Mutations of a minibinder against a pentapeptide repeat-containing protein

Target, a pentapeptide repeat-containing protein from Pentapetalae: MDACLIDCSFSEADLRSAHLQNADLTNANLENANLEGANLKGATLSNANLKGANLQRAYLRQVNLRETHLEGAKLDGANLNGAIR

Starting binder, 88 residues: DKLAKKYKKLIKKAAKSDDPKAYKKVIKLIKEFLEEAFKEGIDHRKILKFLKSIQKILPKNSKDMKIARNFLAKKAVFIFNLIQAENQ

Predicted structure:
């Protein structure tokens, strides 16, 4: 878990275009974070809080979203190919 | 380990200041830690663990400290990317 971002506190963070491929963001707080254009392909988002987050045009391919909190998140233009709901 | 303890103590003290410019000192201390850690060849996974521990102690309700929190978030992602590059 040493390379992982488990439990990270990114609330309201500016992470536009961040390179987060295959990141383990389990339990991370990303509430209201700006992830516009961020690359989250293959990331683990179990129990992550993405309420209100800006995910517009984010790359979410092959992401498992089953236990992700997305209330109010903006997903316009996001790439969700292969995402698990 | 001594380096992480030294800087965590200094950052915690700076973050408790009522000075509206305290975020500048927090950022400076994070930069100094990173410079020394890289110079000493400290394992990037330990550097990331340190950055995550600092995230827990920075005030979340301070508008000025938001600048330091954003700097810290970007550095955490930067270190994460270095770790991933090592694994390729």
């Amino acid at each position: 878990m040493d390379a992982c971002l488990i439990d990270c506190s990114f609330s309201e963070a500016d992470l536009r275009s961040a390179h987060l491929q295959n990141a383990d963001l389990t339990n991370a707080n990303l509430e209201n974070a700006n992830l516009e254009g961020a690359n989250l392909k293959g990331a683990t988002l179990s129990n992550a809080n993405l309420k209100g987050a800006n995910l517009q045009r984010a790359y979410l391919r092959q992401v498992n979203l089953r236990e992700t909190h997305l209330e109010g998140a903006k997903l316009d233009g996001a790439n969700l190919n292969g995402a698990i709901r | 380990d001594k380096l992480a303890k030294k800087y965590k103590k200094l950052i915690k003290k700076a973050a408790k200041s009522d000075d509206p410019k305290a975020y500048k000192k927090v950022i400076k201390l994070i930069k100094e830690f990173l410079e020394e850690a890289f110079k000493e060849g400290i394992d990037h996974r330990k550097i990331l663990k340190f950055l995550k521990s600092i995230q827990k102690i920075l005030p979340k309700n301070s508008k000025d400290m938001k600048i330091a929190r954003n700097f810290l978030a970007k550095k955490a992602v930067f270190i994460f990317n270095l770790i991933q590059a090592e694994n390729q």

The site lay in loops near the target's N terminus, where the hydrophobic Leu5, Phe10 and Leu20 sat among polar residues and exposed backbone. The binder met it mainly with helices 3 and 4. All structures and effects described here came from computation, and none was measured experimentally. Each candidate was made from, and compared with, the best design so far, termed the baseline.

Candidate 1 combined Asn70 to Asp, Lys74 to Arg and Phe80 to Ala in binder helix 4. Asn70 had hydrogen-bonded to the backbone of target Asp14, Lys74 had grazed that residue, and Phe80 had rested against target Ala3, Leu5 and Ala23. Predicted affinity fell sharply, and no reliable complex was obtained. Removing a large ring and placing an acid near Asp14 were both plausible causes.

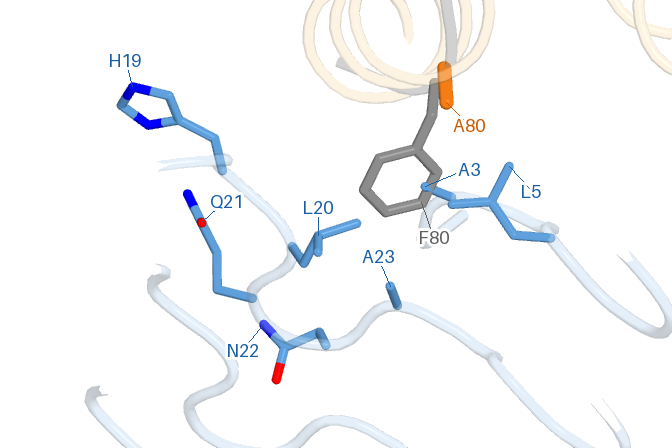
Phe80 to Ala near target Ala3, Leu5 and Ala23, with the old side chain gray, the new one orange and target residues blue. Here and below, any dashes link polar atoms that lie close in one sampled model; the description keeps to bonds found in a majority of the models.

Candidate 2 carried Ala22 to Ser in helix 2, Lys46 to Glu in helix 3 and Gln84 to Arg in helix 4. Only Gln84 had made a steady contact, a hydrogen bond to the backbone of target Gln21. The variant was predicted to associate less readily than the baseline. Its placement was uncertain, leaving the cause unclear.

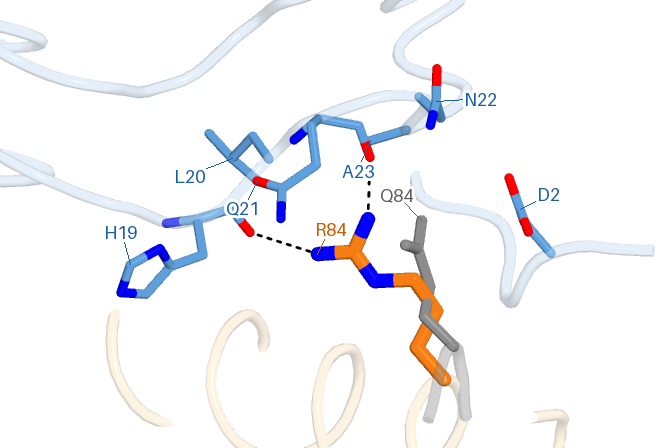
Gln84 to Arg near target Gln21, Asn22 and Ala23.

Candidate 3 paired Leu48 to Phe in helix 3 with Lys66 to Tyr in helix 4. Leu48 had lain against target Leu5, and Lys66 had just reached target Glu12. Computed affinity was greatly diminished, with no dependable pose. The ring may have crowded Leu5, or the positive charge near Glu12 may have been missed.

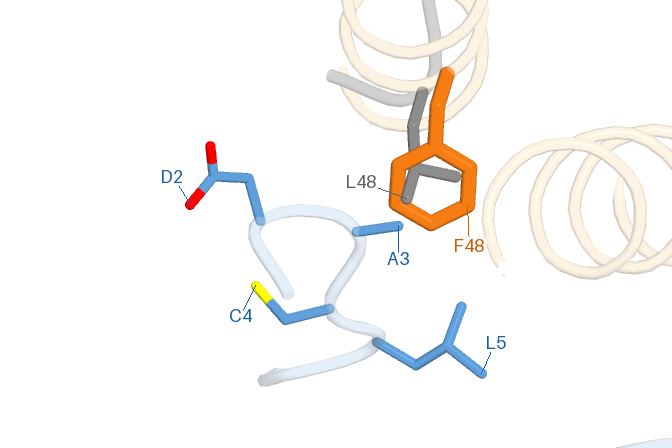
Leu48 to Phe beside target Ala3, Cys4 and Leu5.

Candidate 4 introduced Gln55 to Val in helix 3 and Ala73 to Phe in helix 4. Both original residues had touched target Phe10, and Gln55 had also contacted target Ser9 and hydrogen-bonded to its backbone. The predicted outcome was a large loss, and the binder's position was unresolved. Valine's side chain could not supply that bond, and phenylalanine may have been too large for the space beside Phe10.

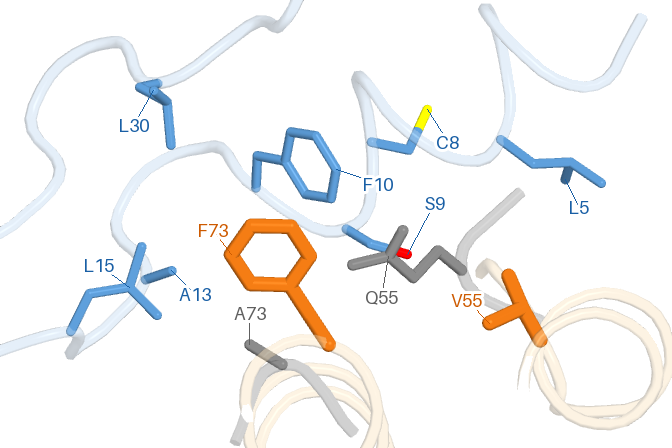
Ala73 to Phe and Gln55 to Val around target Ser9 and Phe10.

Candidate 5 joined Asn70 to Gln with Lys74 to Arg, changing the backbone bond and the glancing contact at target Asp14. It was expected to bind far less tightly than the baseline and had no reliable pose. Both mutations preserved chemical character but lengthened the side chain, suggesting that reach mattered at one or both positions.

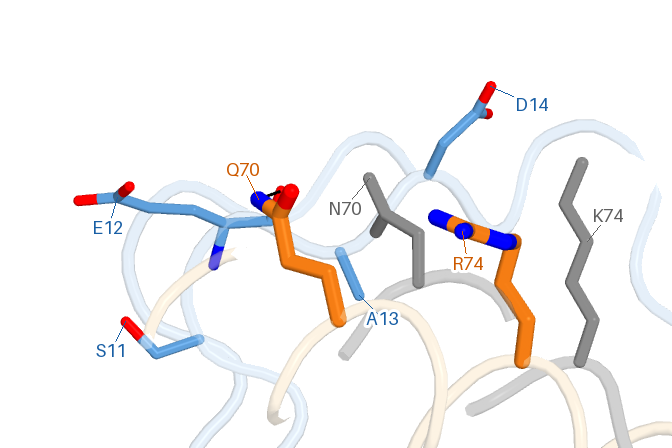
Asn70 to Gln and Lys74 to Arg near target Glu12, Ala13 and Asp14.

Candidate 6 carried only Phe80 to Thr, replacing the ring that lay across target Ala3, Leu5 and Ala23. In the prediction, binding appeared much weaker, and no convincing complex formed. Here the loss belonged to position 80 alone. A small, partly polar side chain probably could not cover this hydrophobic patch.

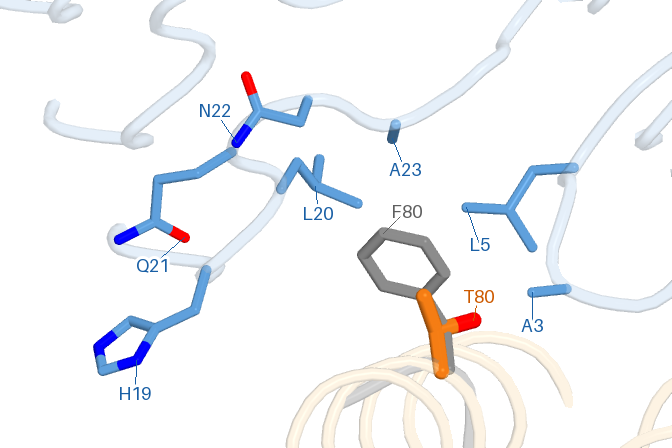
Phe80 to Thr, laid onto the baseline pose, near target Ala3, Leu5 and Ala23.

Candidate 7 changed Lys52 to Leu in helix 3. The lysine had hydrogen-bonded to the backbone of target Cys4 and Ile6 and leaned on target Cys8. Predicted affinity held steady, and the baseline was kept. Leu52 nestled against target Leu5, Cys8 and Phe10, so hydrophobic packing apparently offset the lost hydrogen bonds.

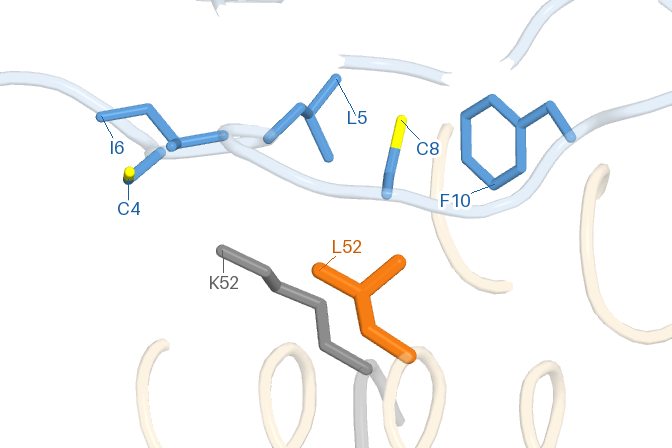
Lys52 to Leu among target Cys4, Leu5, Ile6, Cys8 and Phe10.

Candidate 8 combined Lys60 to Gln, in the loop between helices 3 and 4, with Asn70 to Phe. The original residues had hydrogen-bonded to target Ser9 and the target Asp14 backbone, respectively. Modelled association was far poorer, and the docking was uncertain. Glutamine could still form hydrogen bonds whereas the phenyl ring could not, making position 70 the likelier, though unproven, cause.

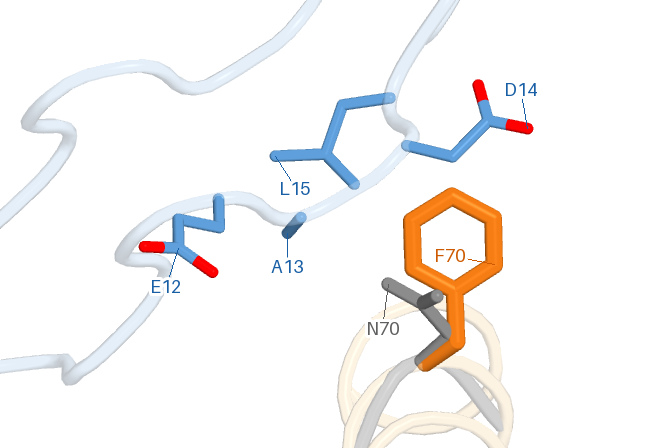
Asn70 to Phe, laid onto the baseline pose, near target Ala13, Asp14 and Leu15.

Candidate 9 comprised the loop mutations Ile42 to Met and Ser62 to Glu, together with Gln84 to Leu. The loop residues had no steady target contact, while Gln84 had bonded to the target Gln21 backbone. Predicted affinity was diminished, without a trustworthy pose. Leucine could not keep that bond, but its share of the loss was unknown.

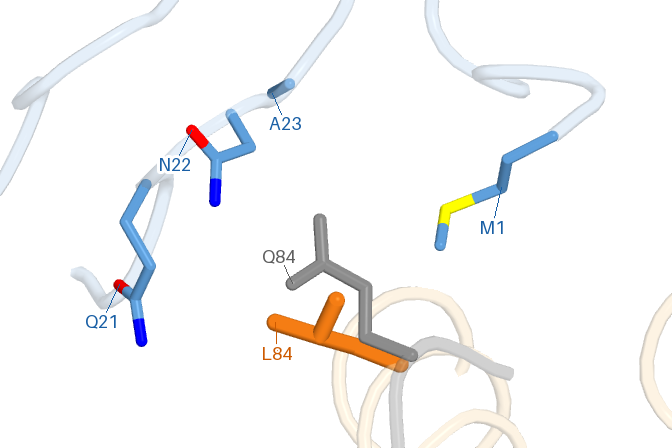
Gln84 to Leu near target Gln21, Asn22 and Ala23.

Candidate 10 brought together Asn70 to Asp, Ala73 to Leu and Gln84 to His. These positions had contacted the target's Asp14 backbone, Phe10 and Gln21 backbone, respectively. The result was a large loss in computed binding, with no settled orientation. Charge repulsion near Asp14 or crowding at Phe10 could have contributed.

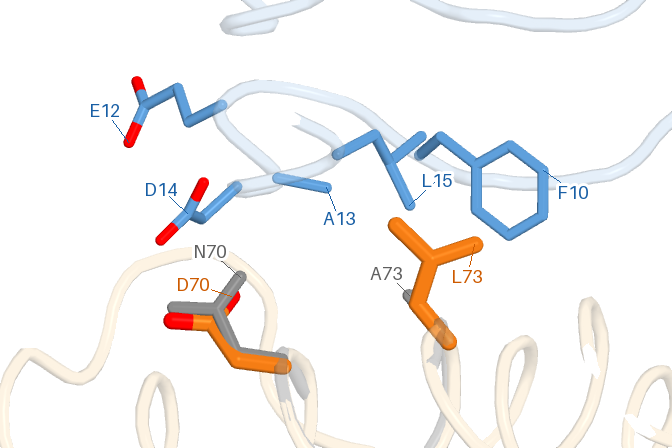
Ala73 to Leu and Asn70 to Asp, laid onto the baseline pose, near target Phe10 and Asp14.

Candidate 11 carried Gln55 to Trp, Val77 to Tyr and Phe80 to Ile. Gln55 had met target Ser9 and Phe10, Val77 target Leu20, and Phe80 the patch around target Leu5. The variant was predicted to bind much less tightly and could not be placed reliably. Adding bulky rings while removing the one at position 80 probably spoiled the fit between the surfaces.

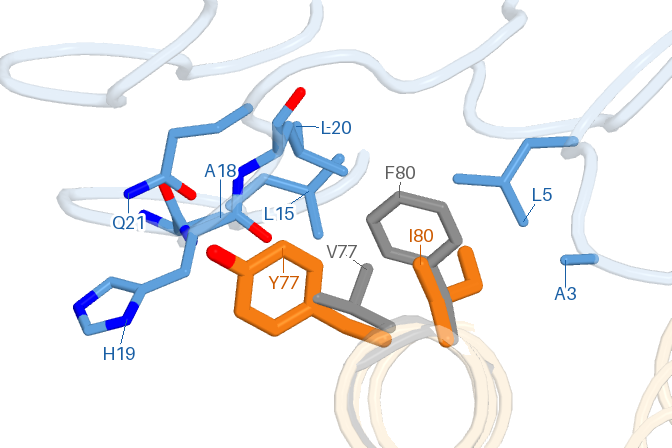
Phe80 to Ile and Val77 to Tyr, laid onto the baseline pose, near target Ala3, Leu5 and Leu20.

Candidate 12 combined Lys60 to Leu, Lys66 to Arg and Phe80 to Leu. The lysines had bonded to target Ser9 and brushed target Glu12, respectively, and Phe80 had covered the Leu5 patch. Modelled binding appeared weaker, and the pose was doubtful. Leucine may have been an incomplete substitute for the flat ring, although it also removed the polar group at position 60.

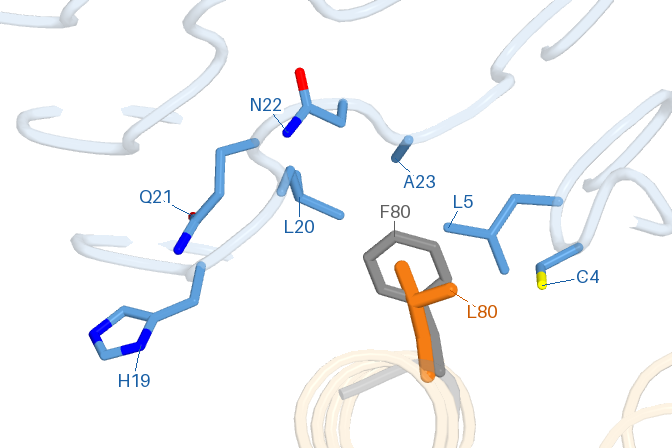
Phe80 to Leu near target Leu5, Leu20 and Ala23.

Candidate 13 changed Ala76 to Met in helix 4, where the alanine had touched target Phe10. Predicted affinity rose, and this became the baseline. Met76 still lay against Phe10, and its longer, flexible side chain probably filled the space there more fully. The gain came even though Lys52 no longer packed against target Cys8, nor Gln55 against Phe10, and Lys60 lost its bond to target Ser9.

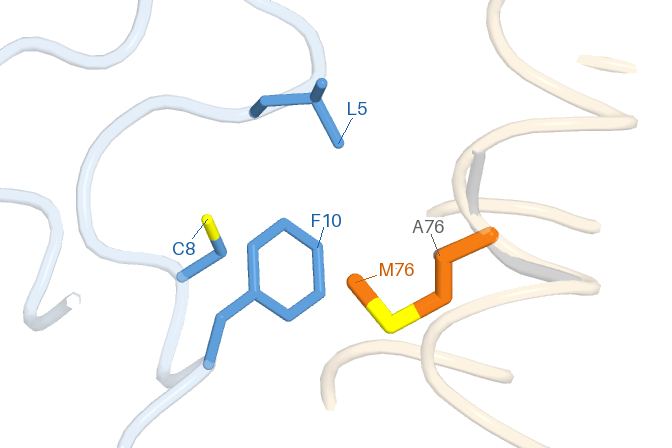
Ala76 to Met beside target Leu5, Cys8 and Phe10.

Candidate 14 paired Gln55 to Phe with Asn87 to Arg near the end of helix 4. Gln55 had touched target Ser9 and bonded to its backbone, whereas Asn87 had no steady partner. The variant was predicted to associate far less readily than the baseline, and no reliable complex emerged. As with valine and tryptophan, losing the amide at position 55 was a plausible cause.

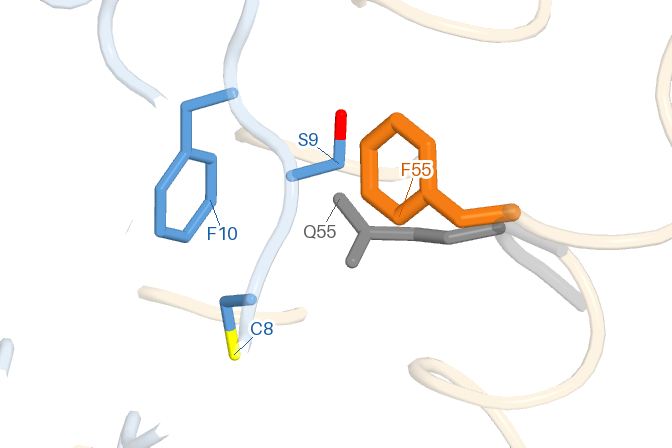
Gln55 to Phe near target Cys8, Ser9 and Phe10.

Candidate 15 combined Gln55 to Asn with Lys60 to Glu. Gln55 had bonded to the target Ser9 backbone, and Lys60 now only grazed that serine. Computed affinity improved, and both mutations entered the baseline. Asn55 kept the backbone bond, while Glu60 and the unchanged binder Arg69 formed new hydrogen bonds to Ser9. Binder Lys52 regained target Cys8, and Leu48 lost contact with target Cys4. The richer polar network around Ser9 probably explained the gain, which could not be assigned to either mutation alone.

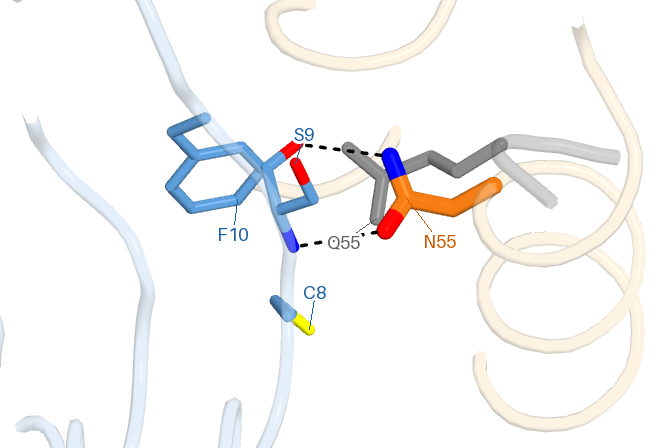
Gln55 to Asn beside target Cys8, Ser9 and Phe10.

Candidate 16 introduced Ile67 to Glu and Lys74 to Gln in helix 4. Ile67 had no steady target contact, and in this baseline Lys74 lay against target Asp14 in a salt bridge. The predicted outcome was an improvement, and both were carried forward. Gln74 hydrogen-bonded to the Asp14 backbone, Glu67 made no lasting contact, and binder Glu60 gained a bond to target Asn29. A backbone bond may have positioned the helix better than an exposed salt bridge, though the mutations were not tested separately.

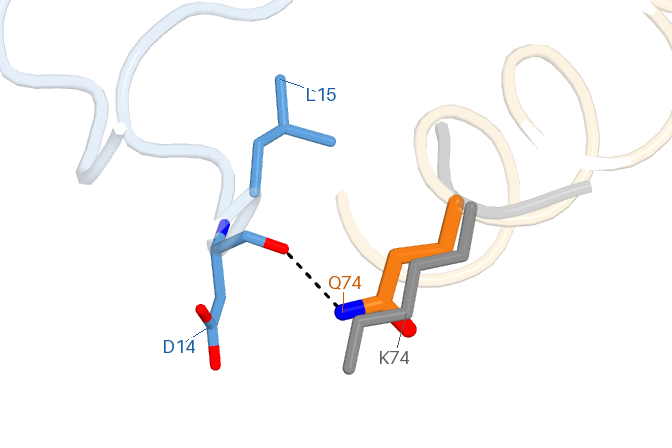
Lys74 to Gln near target Asp14 and Leu15.

Candidate 17 carried Ile42 to Met, Ile83 to Val and Asn87 to Ser. Ile42 had no steady partner, while in helix 4 Ile83 had rested on target Asp2 and Ala3 and Asn87 had skimmed Asp2. The variant was expected to bind more tightly and became the baseline. Val83 touched only Ala3, neither Met42 nor Ser87 steadily engaged the target, and Phe80 lost a contact with target Leu20. The contacts did not explain the gain.

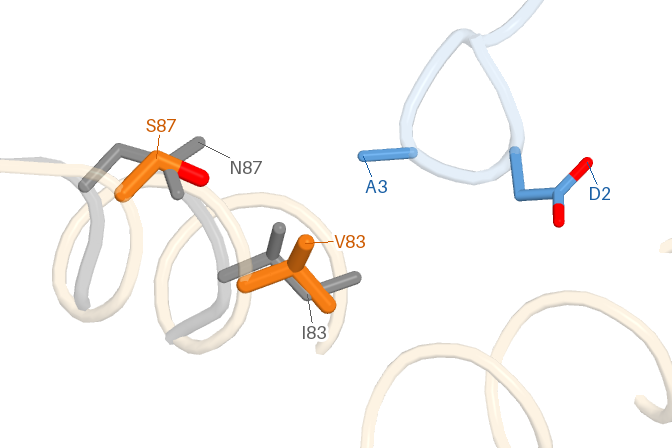
Ile83 to Val and Asn87 to Ser near target Asp2 and Ala3.

Candidate 18 paired Asn55 to Ala with Glu60 to Met. Asn55 had bonded to the target Ser9 backbone, and Glu60 to target Ser9 and Asn29. Binding appeared much weaker in the prediction. Ala55 made no steady contact, and Met60 only brushed target Ser9, Ser11 and Asn29. Binder Lys66 also lost a salt bridge to target Glu12, and Met76 lost contact with target Cys8. Dismantling the bonds around Ser9 apparently loosened neighboring contacts too.

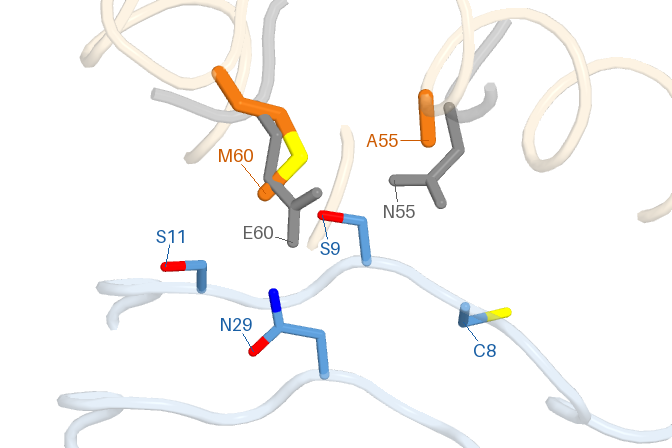
Glu60 to Met and Asn55 to Ala near target Ser9, Ser11 and Asn29.

Candidate 19 combined Glu35 to Asp in helix 2 with Asp64 to Gln and Gln84 to Met in helix 4. The acidic residues had no steady target contact, and Gln84 by now only skimmed target Gln21 and Asn22. Predicted affinity was essentially unchanged, and the baseline was kept. Met84 grazed Asn22 and the others remained unengaged, suggesting that these positions contributed little in this design.

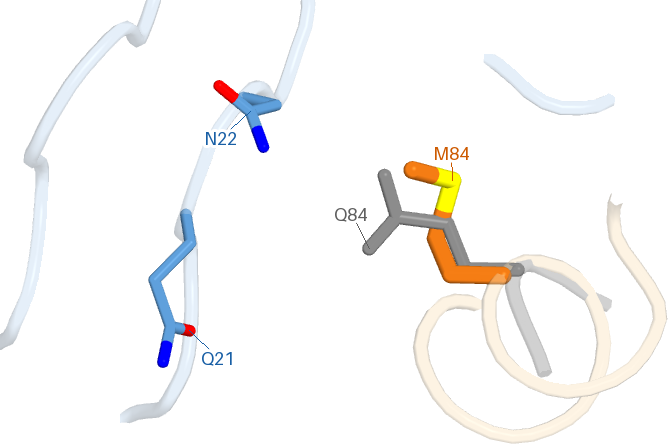
Gln84 to Met near target Gln21 and Asn22.

The best design overall was candidate 17, which had a confidently modelled interface and far better predicted binding than the start. It retained Ile42 to Met, Gln55 to Asn, Lys60 to Glu, Ile67 to Glu, Lys74 to Gln, Ala76 to Met, Ile83 to Val and Asn87 to Ser.

Final binder: DKLAKKYKKLIKKAAKSDDPKAYKKVIKLIKEFLEEAFKEGMDHRKILKFLKSINKILPENSKDMKEARNFLAQKMVFIFNLVQAESQ

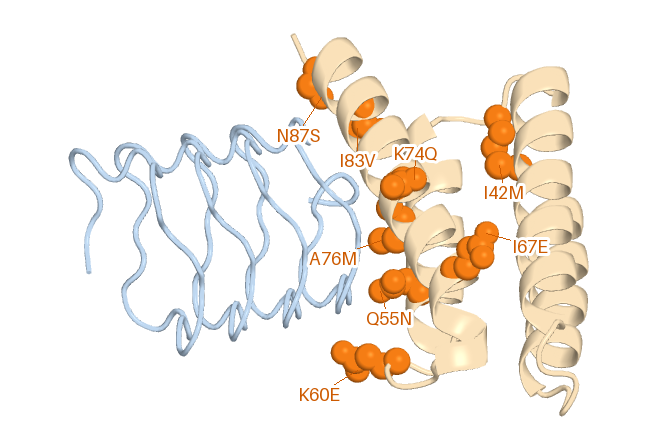
The final complex, with the target pale blue, the binder pale orange and side chains that differ from the start shown as orange spheres.

The predictions favored a close-fitting hydrophobic center. The clearest single-mutation evidence supported binder Phe80 over target Leu5 and Ala23, and Met76 against target Cys8 and Phe10. Around these, binder Ala73 met target Phe10, Val77 met Leu20, and Leu48 and Val83 met Ala3. Position 52 accepted either a backbone-bonding lysine or a hydrophobic leucine.

At the polar edge, the predictions favored hydrogen-bonding side chains of suitable length. Binder Asn55, Glu60 and Arg69 surrounded target Ser9, with Glu60 also reaching Asn29. Binder Asn70 and Gln74 held the target Asp14 backbone, Asn81 held the His19 backbone, and Lys66 paired with Glu12. The models argued against shrinking Phe80 and, less directly because the mutations came in groups, against nonpolar residues at 55 and 60, replacement of Asn70, arginine at 74, and added bulk at 48, 73 or 77.